Student: The target is a lipocalin-like domain-containing protein from Acidihalobacter, possibly just one domain of it, and the binder is a nanobody.

Target sequence: MRAWYRGFGLLGLLGALLLGGCAAHNPLLGQWTFERYSGGGDLGSVLGGLAAPFSKGTTVEFTSSTMIVSQGDQKSRIAVDHYDIKGNRVTVWLKSTPSVIRAETYVVSDDGQSISHELAGSGMNEVFTRKPGA

Starting nanobody: QVQLQESGGGLVQAGGSLRLSCAASGSISSRIFMGWYRQAPGKEREFVAAIVTKRKIIYADSVKGRFTISRDNAKNTVYLQMNSLKPEDTAVYYCAVFIIGLRSPFYWGQGTQVTVSS

This is the structural model for those sequences.
Amino acid sequence: MRAWYRGFGLLGLLGALLLGGCAAHNPLLGQWTFERYSGGGDLGSVLGGLAAPFSKGTTVEFTSSTMIVSQGDQKSRIAVDHYDIKGNRVTVWLKSTPSVIRAETYVVSDDGQSISHELAGSGMNEVFTRKPGA
Amino acid sequence: QVQLQESGGGLVQAGGSLRLSCAASGSISSRIFMGWYRQAPGKEREFVAAIVTKRKIIYADSVKGRFTISRDNAKNTVYLQMNSLKPEDTAVYYCAVFIIGLRSPFYWGQGTQVTVSS
Repeated sequence: MRAWYRGFGLLGLLGALLLGGCAAHNPLLGQWTFERYSGGGDLGSVLGGLAAPFSKGTTVEFTSSTMIVSQGDQKSRIAVDHYDIKGNRVTVWLKSTPSVIRAETYVVSDDGQSISHELAGSGMNEVFTRKPGA
Repeated sequence: QVQLQESGGGLVQAGGSLRLSCAASGSISSRIFMGWYRQAPGKEREFVAAIVTKRKIIYADSVKGRFTISRDNAKNTVYLQMNSLKPEDTAVYYCAVFIIGLRSPFYWGQGTQVTVSS
């Protein structure tokens, strides 16, 4: 069984996982691509249909310190103050300015491949999927 | 940035009427929706009525035929005429605007209380 041992680099991977496991696990980290709007009933379907073309191609990346929103040629970088992690529910606290902090809450799917973010109590959600090969 | 101010809430007997107003200020040229949500105690916020773009009006099934939404573009104001009010219409009513292209596209007013007594 030497191929698994050599090809995988198990000690390096375990070392990385152990270091990540010693810090709070954050399933929101990584890159995500806008997929669709969902929820909100009849109004949500209408607004989602009108808004989706403007959200197509949007990506969001979460790092330990930055949220990066990209669409076309435009990038926005927003500093992260901290994350609150409660299972698959992750709240990111964003520094809009040095004195203004805002929160966004994401629900991560059980398989870690999609996230949803409710738009300000509307019942509508932005749904993103994890970028392949990230 | 958009600021919204609701008015016109109050106490009314079942079968009565109220008219809510929502005045919008700030940059609103890109909005596609102006309308109303409501939240009763212990319940989630729910959609009531909206004007989406120029001419499309959407009502929640529970208010169709009783509520009428209208807009005064000169005053940047939307109105909700509520007729045949029922105790189940008791809620805080919130004005809302949805603006395409913003990272946080929903803007909300502070709410106005409507109480319908039986």

What is the site like?

Tutor: It includes greasy helical residues such as Leu43, Val46, Leu47 and Phe54, a loop from Leu119 to Ser122, and strands carrying Glu104 and Glu126. Numbering is sequential along each chain, without an antibody scheme. All structures and binding effects here are computed, not measured.

Student: Leu102Met in the binder's CDR3: good idea or bad idea for binding?

Tutor: Neither, really. Predicted binding holds steady. Neither side chain keeps a stable contact with the target, which may explain it. The starting design remains the running best.

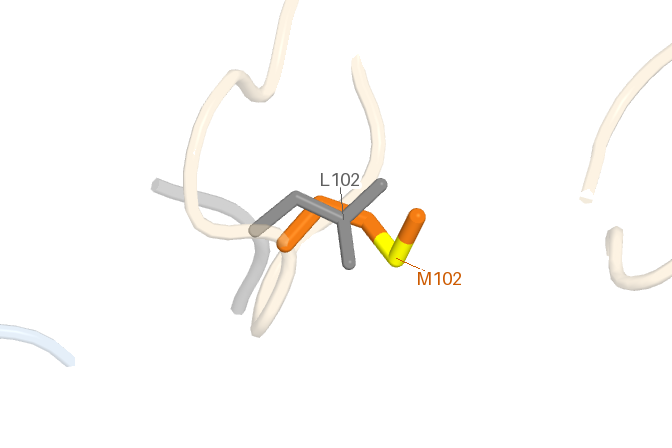
Leu102Met, with the old side chain gray and the new one orange; target residues, blue elsewhere, are too distant to appear. Only one of the repeated predictions is pictured each time, with dashes for its possible hydrogen bonds; only those that persist from model to model count as bonds in the text.

Student: True or false: Phe98Glu in CDR3 makes a weaker binder.

Tutor: True, it is predicted to be weaker. Phe98 rests against target Leu47 and Ala51, and the mutant cannot be placed reliably. Burying a charge beside those nonpolar residues is probably costly.

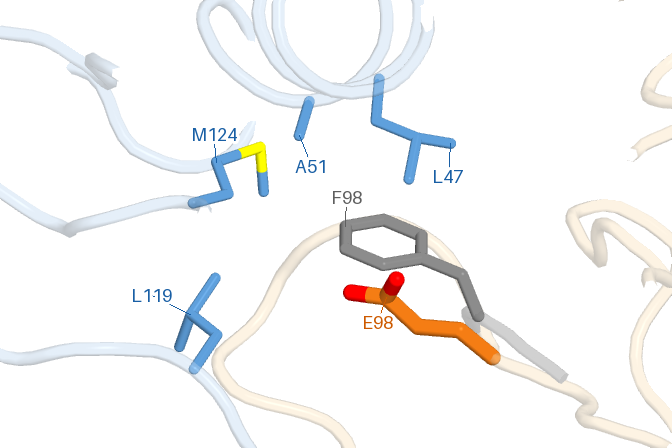
Phe98Glu beside target Leu47, Ala51, Leu119 and Met124.

Student: Label the mutant with Phe33Met in CDR1, Thr53Asn in CDR2 and Phe106Ser in CDR3 as gain, loss or neutral.

Tutor: A predicted loss, with no dependable pose. Originally, Phe33 meets target Leu43 and Leu47, Thr53 grazes target Leu50, and Phe106 covers target Leu119, Ser122 and Met124. A small polar serine could leave that patch uncovered, but any of the three may be responsible.

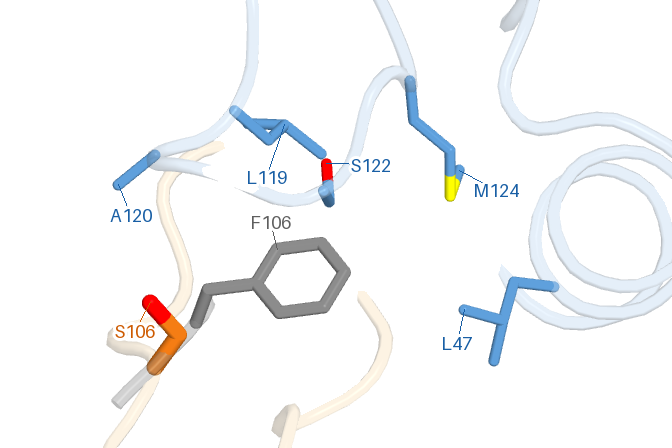
Phe106Ser beside target Leu47, Leu119, Ser122 and Met124.

Student: Is the effect of Phe33Pro on affinity positive, negative or null?

Tutor: Strongly negative, by prediction. The ring lying against target Leu43 and Leu47 is gone, and the binding position becomes uncertain. Proline also restricts the backbone and lacks an amide hydrogen, so it may distort CDR1.

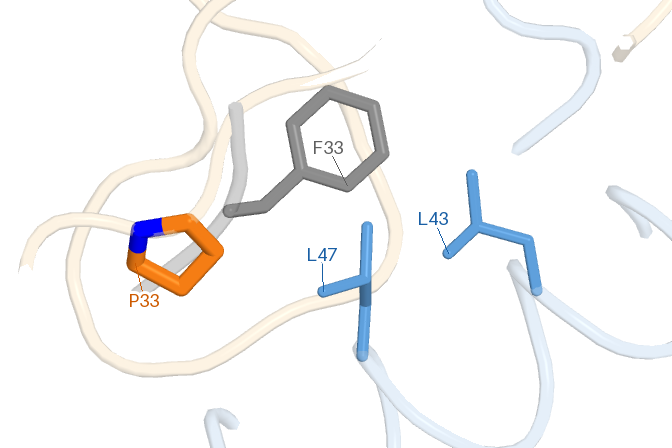
Phe33Pro, overlaid on the earlier design's pose, beside target Leu43 and Leu47.

Student: Would the binder bind better or worse after Val52Trp in CDR2, with Ile100Ala and Arg103Tyr in CDR3?

Tutor: Neither, it is expected to be similar, so the running best stands. Val52 only skims the target's helical patch, whereas Trp52 reaches its Phe54. Ala100 keeps target Phe54 and adds Ala51. Arg103 gives up salt bridges to target Glu104 and Glu126 and a hydrogen bond to target Tyr106, while the tyrosine settles on target Met67 and Val69. New packing may offset the lost polar bonds.

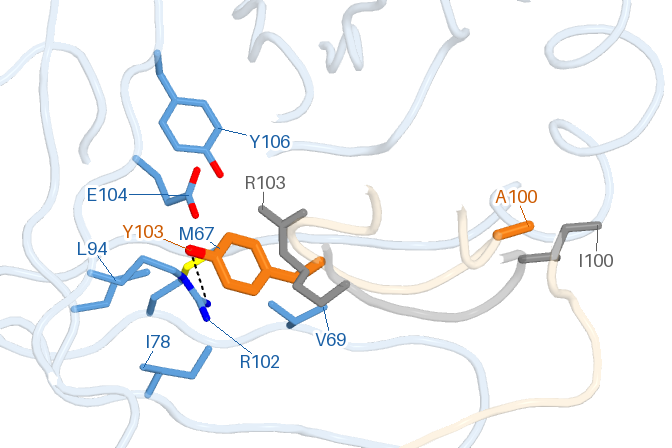
Arg103Tyr and Ile100Ala, with target Met67, Val69, Glu104 and Tyr106.

Student: Val52Asp, Thr53Ile and Phe106Trp: good idea or bad idea?

Tutor: Bad idea; predicted binding drops sharply, and no clear pose emerges. Aspartate may bring charge too near the target's leucines, or tryptophan may crowd the Leu119 patch where Phe106 fits. Their effects cannot be separated from that of Thr53Ile.

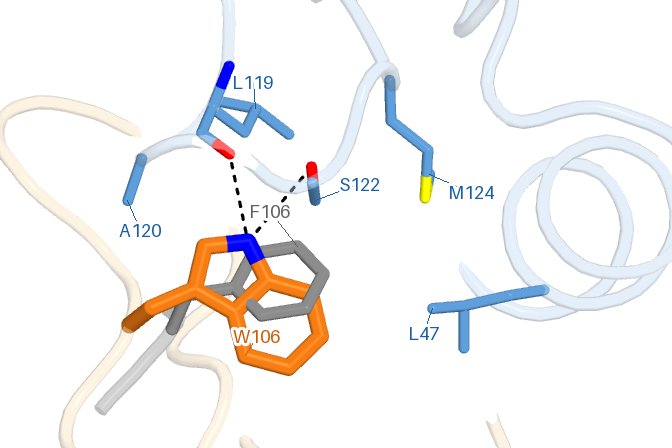
Phe106Trp beside target Leu47, Leu119, Ser122 and Met124.

Student: True or false: Phe98Ala, Arg103Asn and Pro105Gly, all in CDR3, weaken binding.

Tutor: True, as modelled, and the placement is unreliable. The mutant removes the Phe98 ring, the charge behind Arg103's salt bridges, and the proline touching target Leu119. Any of these could matter.

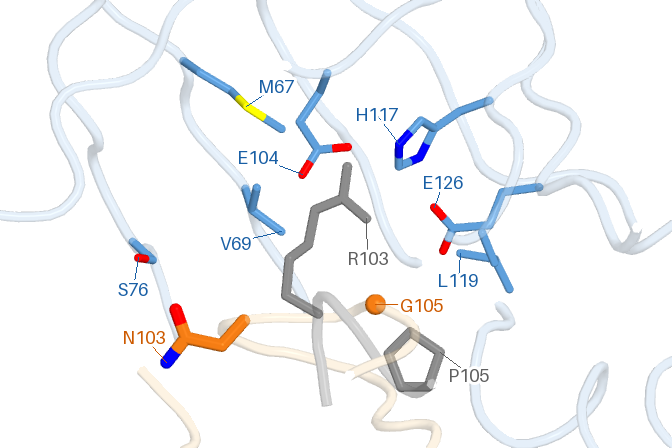
Arg103Asn and Pro105Gly, with target Glu104, His117, Leu119 and Glu126.

Student: Phe98Asn alone: gain, loss or neutral?

Tutor: A computed loss, again without a trustworthy pose. Asparagine is uncharged yet suffers as glutamate does, suggesting that target Leu47 and Ala51 prefer a nonpolar neighbour.

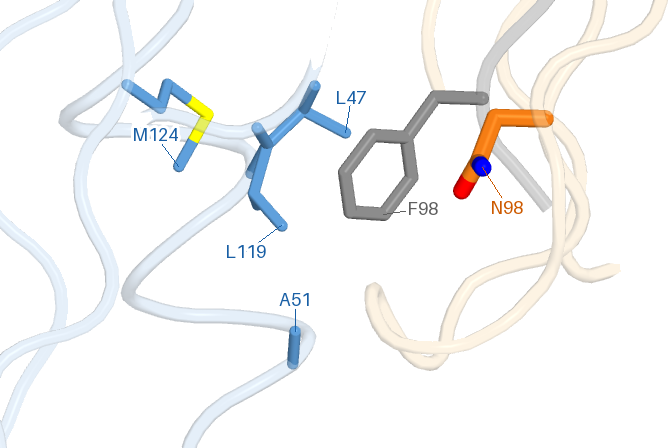
Phe98Asn beside target Leu47, Ala51, Leu119 and Met124.

Student: Is the effect of Ala50His and Val52Ile in CDR2, with Phe106Leu, positive, negative or null?

Tutor: Very negative in the prediction, which finds no settled arrangement. Binder Ala50 and Val52 lie just within reach of target Leu43, so larger residues might crowd it, while leucine may fill Phe106's place poorly.

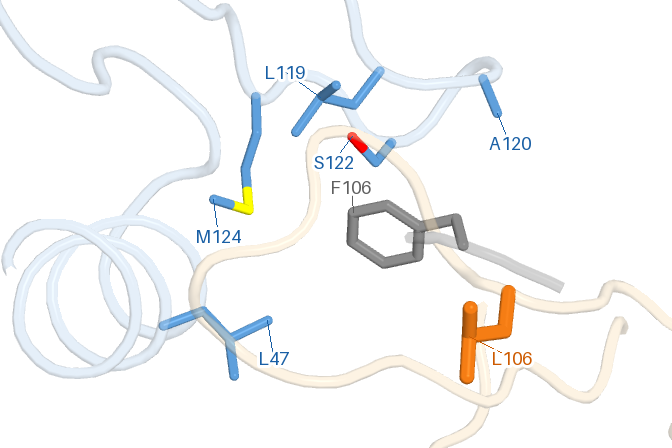
Phe106Leu, overlaid on the earlier design's pose, beside target Leu119, Ser122 and Met124.

Student: Better or worse after Ile99Ser, Ile100Val and Pro105Arg in CDR3?

Tutor: Better, by prediction, and this becomes the running best. Position 99 has no lasting contact either way. Val100 keeps target Phe54 and adds Ala51. Arg105 leaves target Leu119 and approaches target Arg102, normally an unfavorable pairing. The pose shifts: binder Phe98 gains target Leu119 and binder Ser104 hydrogen-bonds to target Tyr37, while Arg103 loses its bridge to target Glu126 and Phe106 loses target Met124. These mixed changes single out no cause.

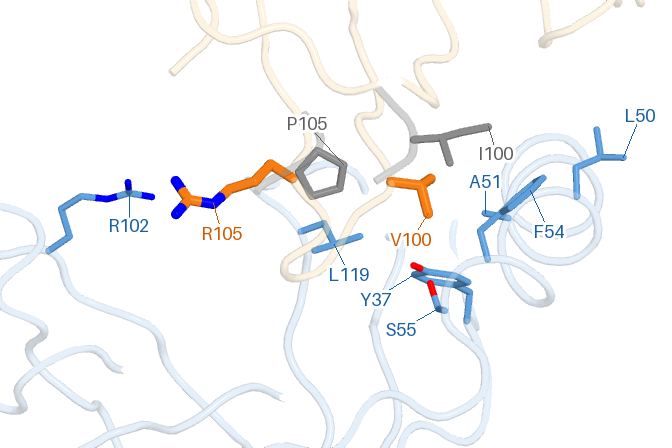
Ile100Val and Pro105Arg, with target Ala51, Phe54, Arg102 and Leu119.

Student: Phe98Leu, Leu102Phe and Arg103Phe: good idea or bad idea?

Tutor: Neither; modelled binding holds steady, and they are not kept. Leu98 loses most of the ring's packing. Leu102 now lies on target Val69, Gln71 and Ser76, and phenylalanine extends that to Ser70, Gln74 and Lys75. Phe103 trades its salt bridge for packing around target Met67, while binder Arg105 takes over the bridge to target Glu104. The changes plausibly cancel.

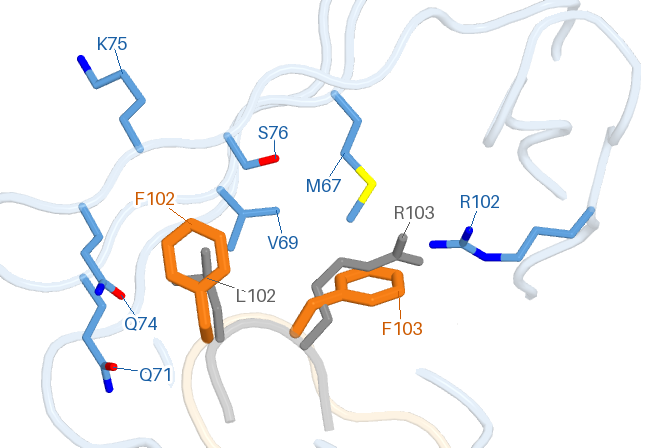
Leu102Phe and Arg103Phe, with target Met67, Val69, Gln71 and Ser76.

Student: True or false: Leu102Met weakens the current running best.

Tutor: False, it is predicted to bind more strongly and is carried forward. Flexible methionine keeps leucine's partners and adds target Ser70 and Gln74, while the backbone of binder Gly101 gains a hydrogen bond to target Ser55. This substitution is neutral in the starting design, so it probably helps because the shifted pose gives it a surface to reach.

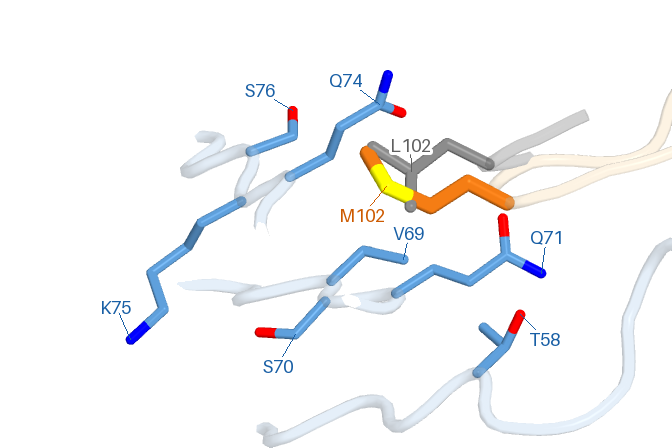
Leu102Met beside target Val69, Ser70, Gln71, Gln74 and Ser76.

Student: Label Ile32Leu in CDR1, Ile58Met in CDR2 and Ser104Ala in CDR3: gain, loss or neutral?

Tutor: A predicted gain, and all three join the running best. Position 32 has no steady partner before or after. Met58 extends from target Val46 to Asp42 and Leu43. Ala104 lacks serine's hydroxyl but still rests on target Tyr37, hydrogen-bonding through its backbone. Methionine's reach may help, though no mutant isolates it.

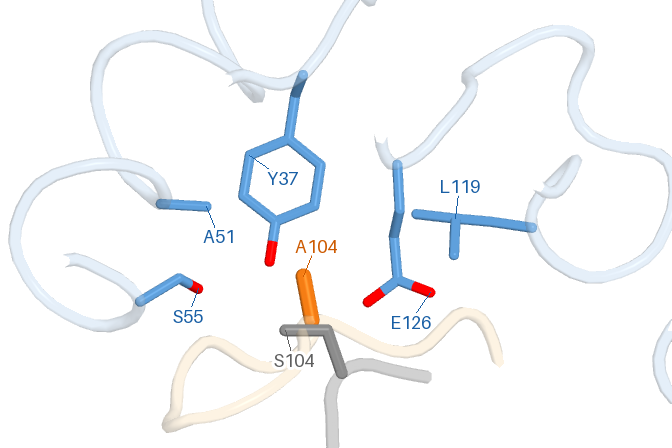
Ser104Ala beside target Tyr37, Ala51 and Ser55.

Student: Is the effect of Phe33Ala positive, negative or null?

Tutor: Positive, as computed, so it is kept. Phenylalanine contacts target Leu43 and Leu47; alanine merely brushes the latter, while binder Ala50 now meets target Leu43. A smaller side chain may let neighbours settle closer. The ring is dispensable here, hinting that proline's trouble lies in its backbone, although the surrounding design differs.

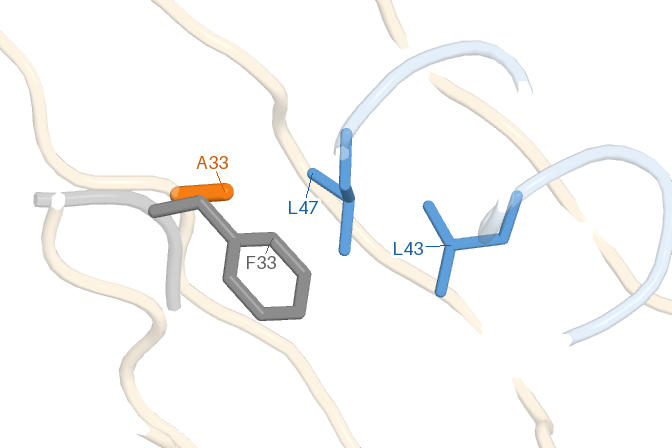
Phe33Ala beside target Leu43 and Leu47.

Student: Would binding be better or worse after Arg31Ile in CDR1, with Gly101Ala and Phe106Tyr in CDR3?

Tutor: Neither, it is expected to be similar, and the running best stays. Position 31 loses target Phe54, and position 101 loses its hydrogen bonds to target Ser55. The tyrosine retains target Leu119, Ser122 and Met124, but not Leu47. Added packing of binder Met102 on target Val69 and Gln74 may compensate.

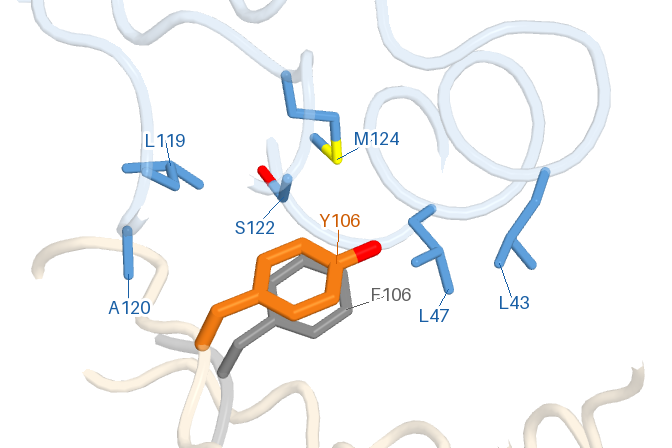
Phe106Tyr beside target Leu47, Leu119, Ser122 and Met124.

Student: Ile57Leu in CDR2, with Gly101Gln and Phe106Tyr: good idea or bad idea?

Tutor: Neither, really. Predicted binding barely moves, so none is adopted. Position 57 makes no stable contact, Gln101 forfeits the bonds to target Ser55, and the tyrosine behaves as before. Binder Leu32 picks up target Leu50 and Ala51, perhaps balancing the losses.

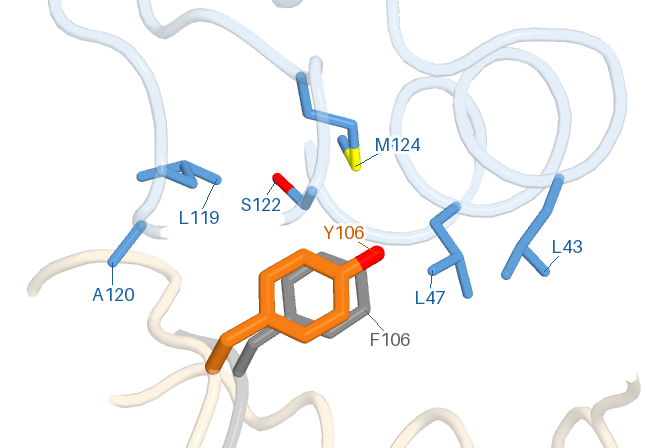
Phe106Tyr with target Leu43, Leu47, Leu119 and Met124.

Student: True or false: Met58Gly, Gly101Asp and Phe106Ala make a weaker binder.

Tutor: True, far weaker by prediction. Gly58 abandons target Asp42, Leu43 and Val46, Asp101 loses target Ser55, and Ala106 scarcely reaches target Leu119. Other mutants tolerate losing the Ser55 bonds, so the stripped packing or the new charge seems the likelier cause.

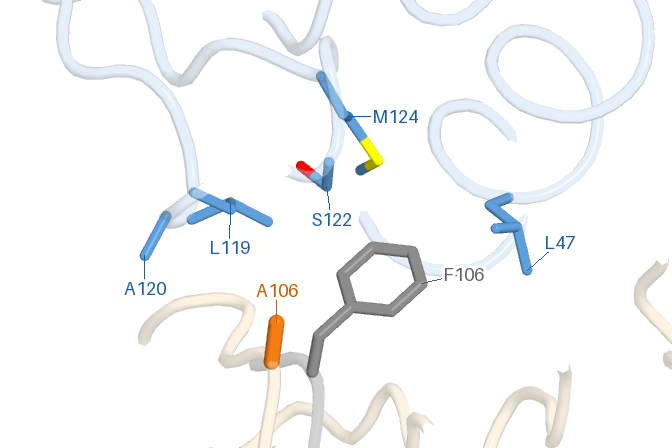
Phe106Ala beside target Leu47, Leu119, Ser122 and Met124.

Student: Which design is best overall?

Tutor: The one carrying Ile32Leu, Phe33Ala, Ile58Met, Ile99Ser, Ile100Val, Leu102Met, Ser104Ala and Pro105Arg. It is predicted to bind far better than the start, with a confidently modelled interface.

Its sequence: QVQLQESGGGLVQAGGSLRLSCAASGSISSRLAMGWYRQAPGKEREFVAAIVTKRKIMYADSVKGRFTISRDNAKNTVYLQMNSLKPEDTAVYYCAVFSVGMRARFYWGQGTQVTVSS

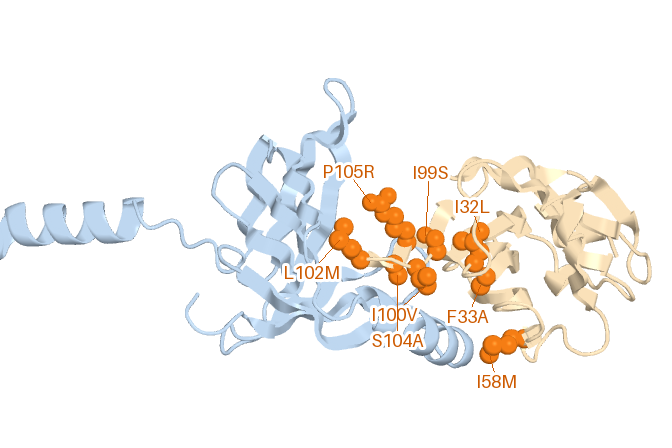
The final complex, with the target pale blue, the binder pale orange and side chains that differ from the start as orange spheres.

Student: So what does this target want from a binder?

Tutor: The predictions favor nonpolar cover for its helical patch, from binder Met58, Phe98 and Val100, supported by framework Tyr37 and Phe47, with a small alanine at 33. They favor phenylalanine or tyrosine at binder position 106, against target Leu119, Ser122 and Met124, beside binder Trp108. Once the pose brings it within reach, methionine suits position 102. The CDR3 backbone hydrogen-bonds to target Ser55 and Tyr37, and Arg103 pairs with the target's glutamates, though aromatic replacements are tolerated alongside other substitutions.

They disfavor polar residues at binder position 98 and proline at 33. Less certainly, since the evidence comes from combined substitutions, they also disfavor serine, alanine, leucine or tryptophan at 106, bulk at 50, glycine at 58, and aspartate at 52 or 101.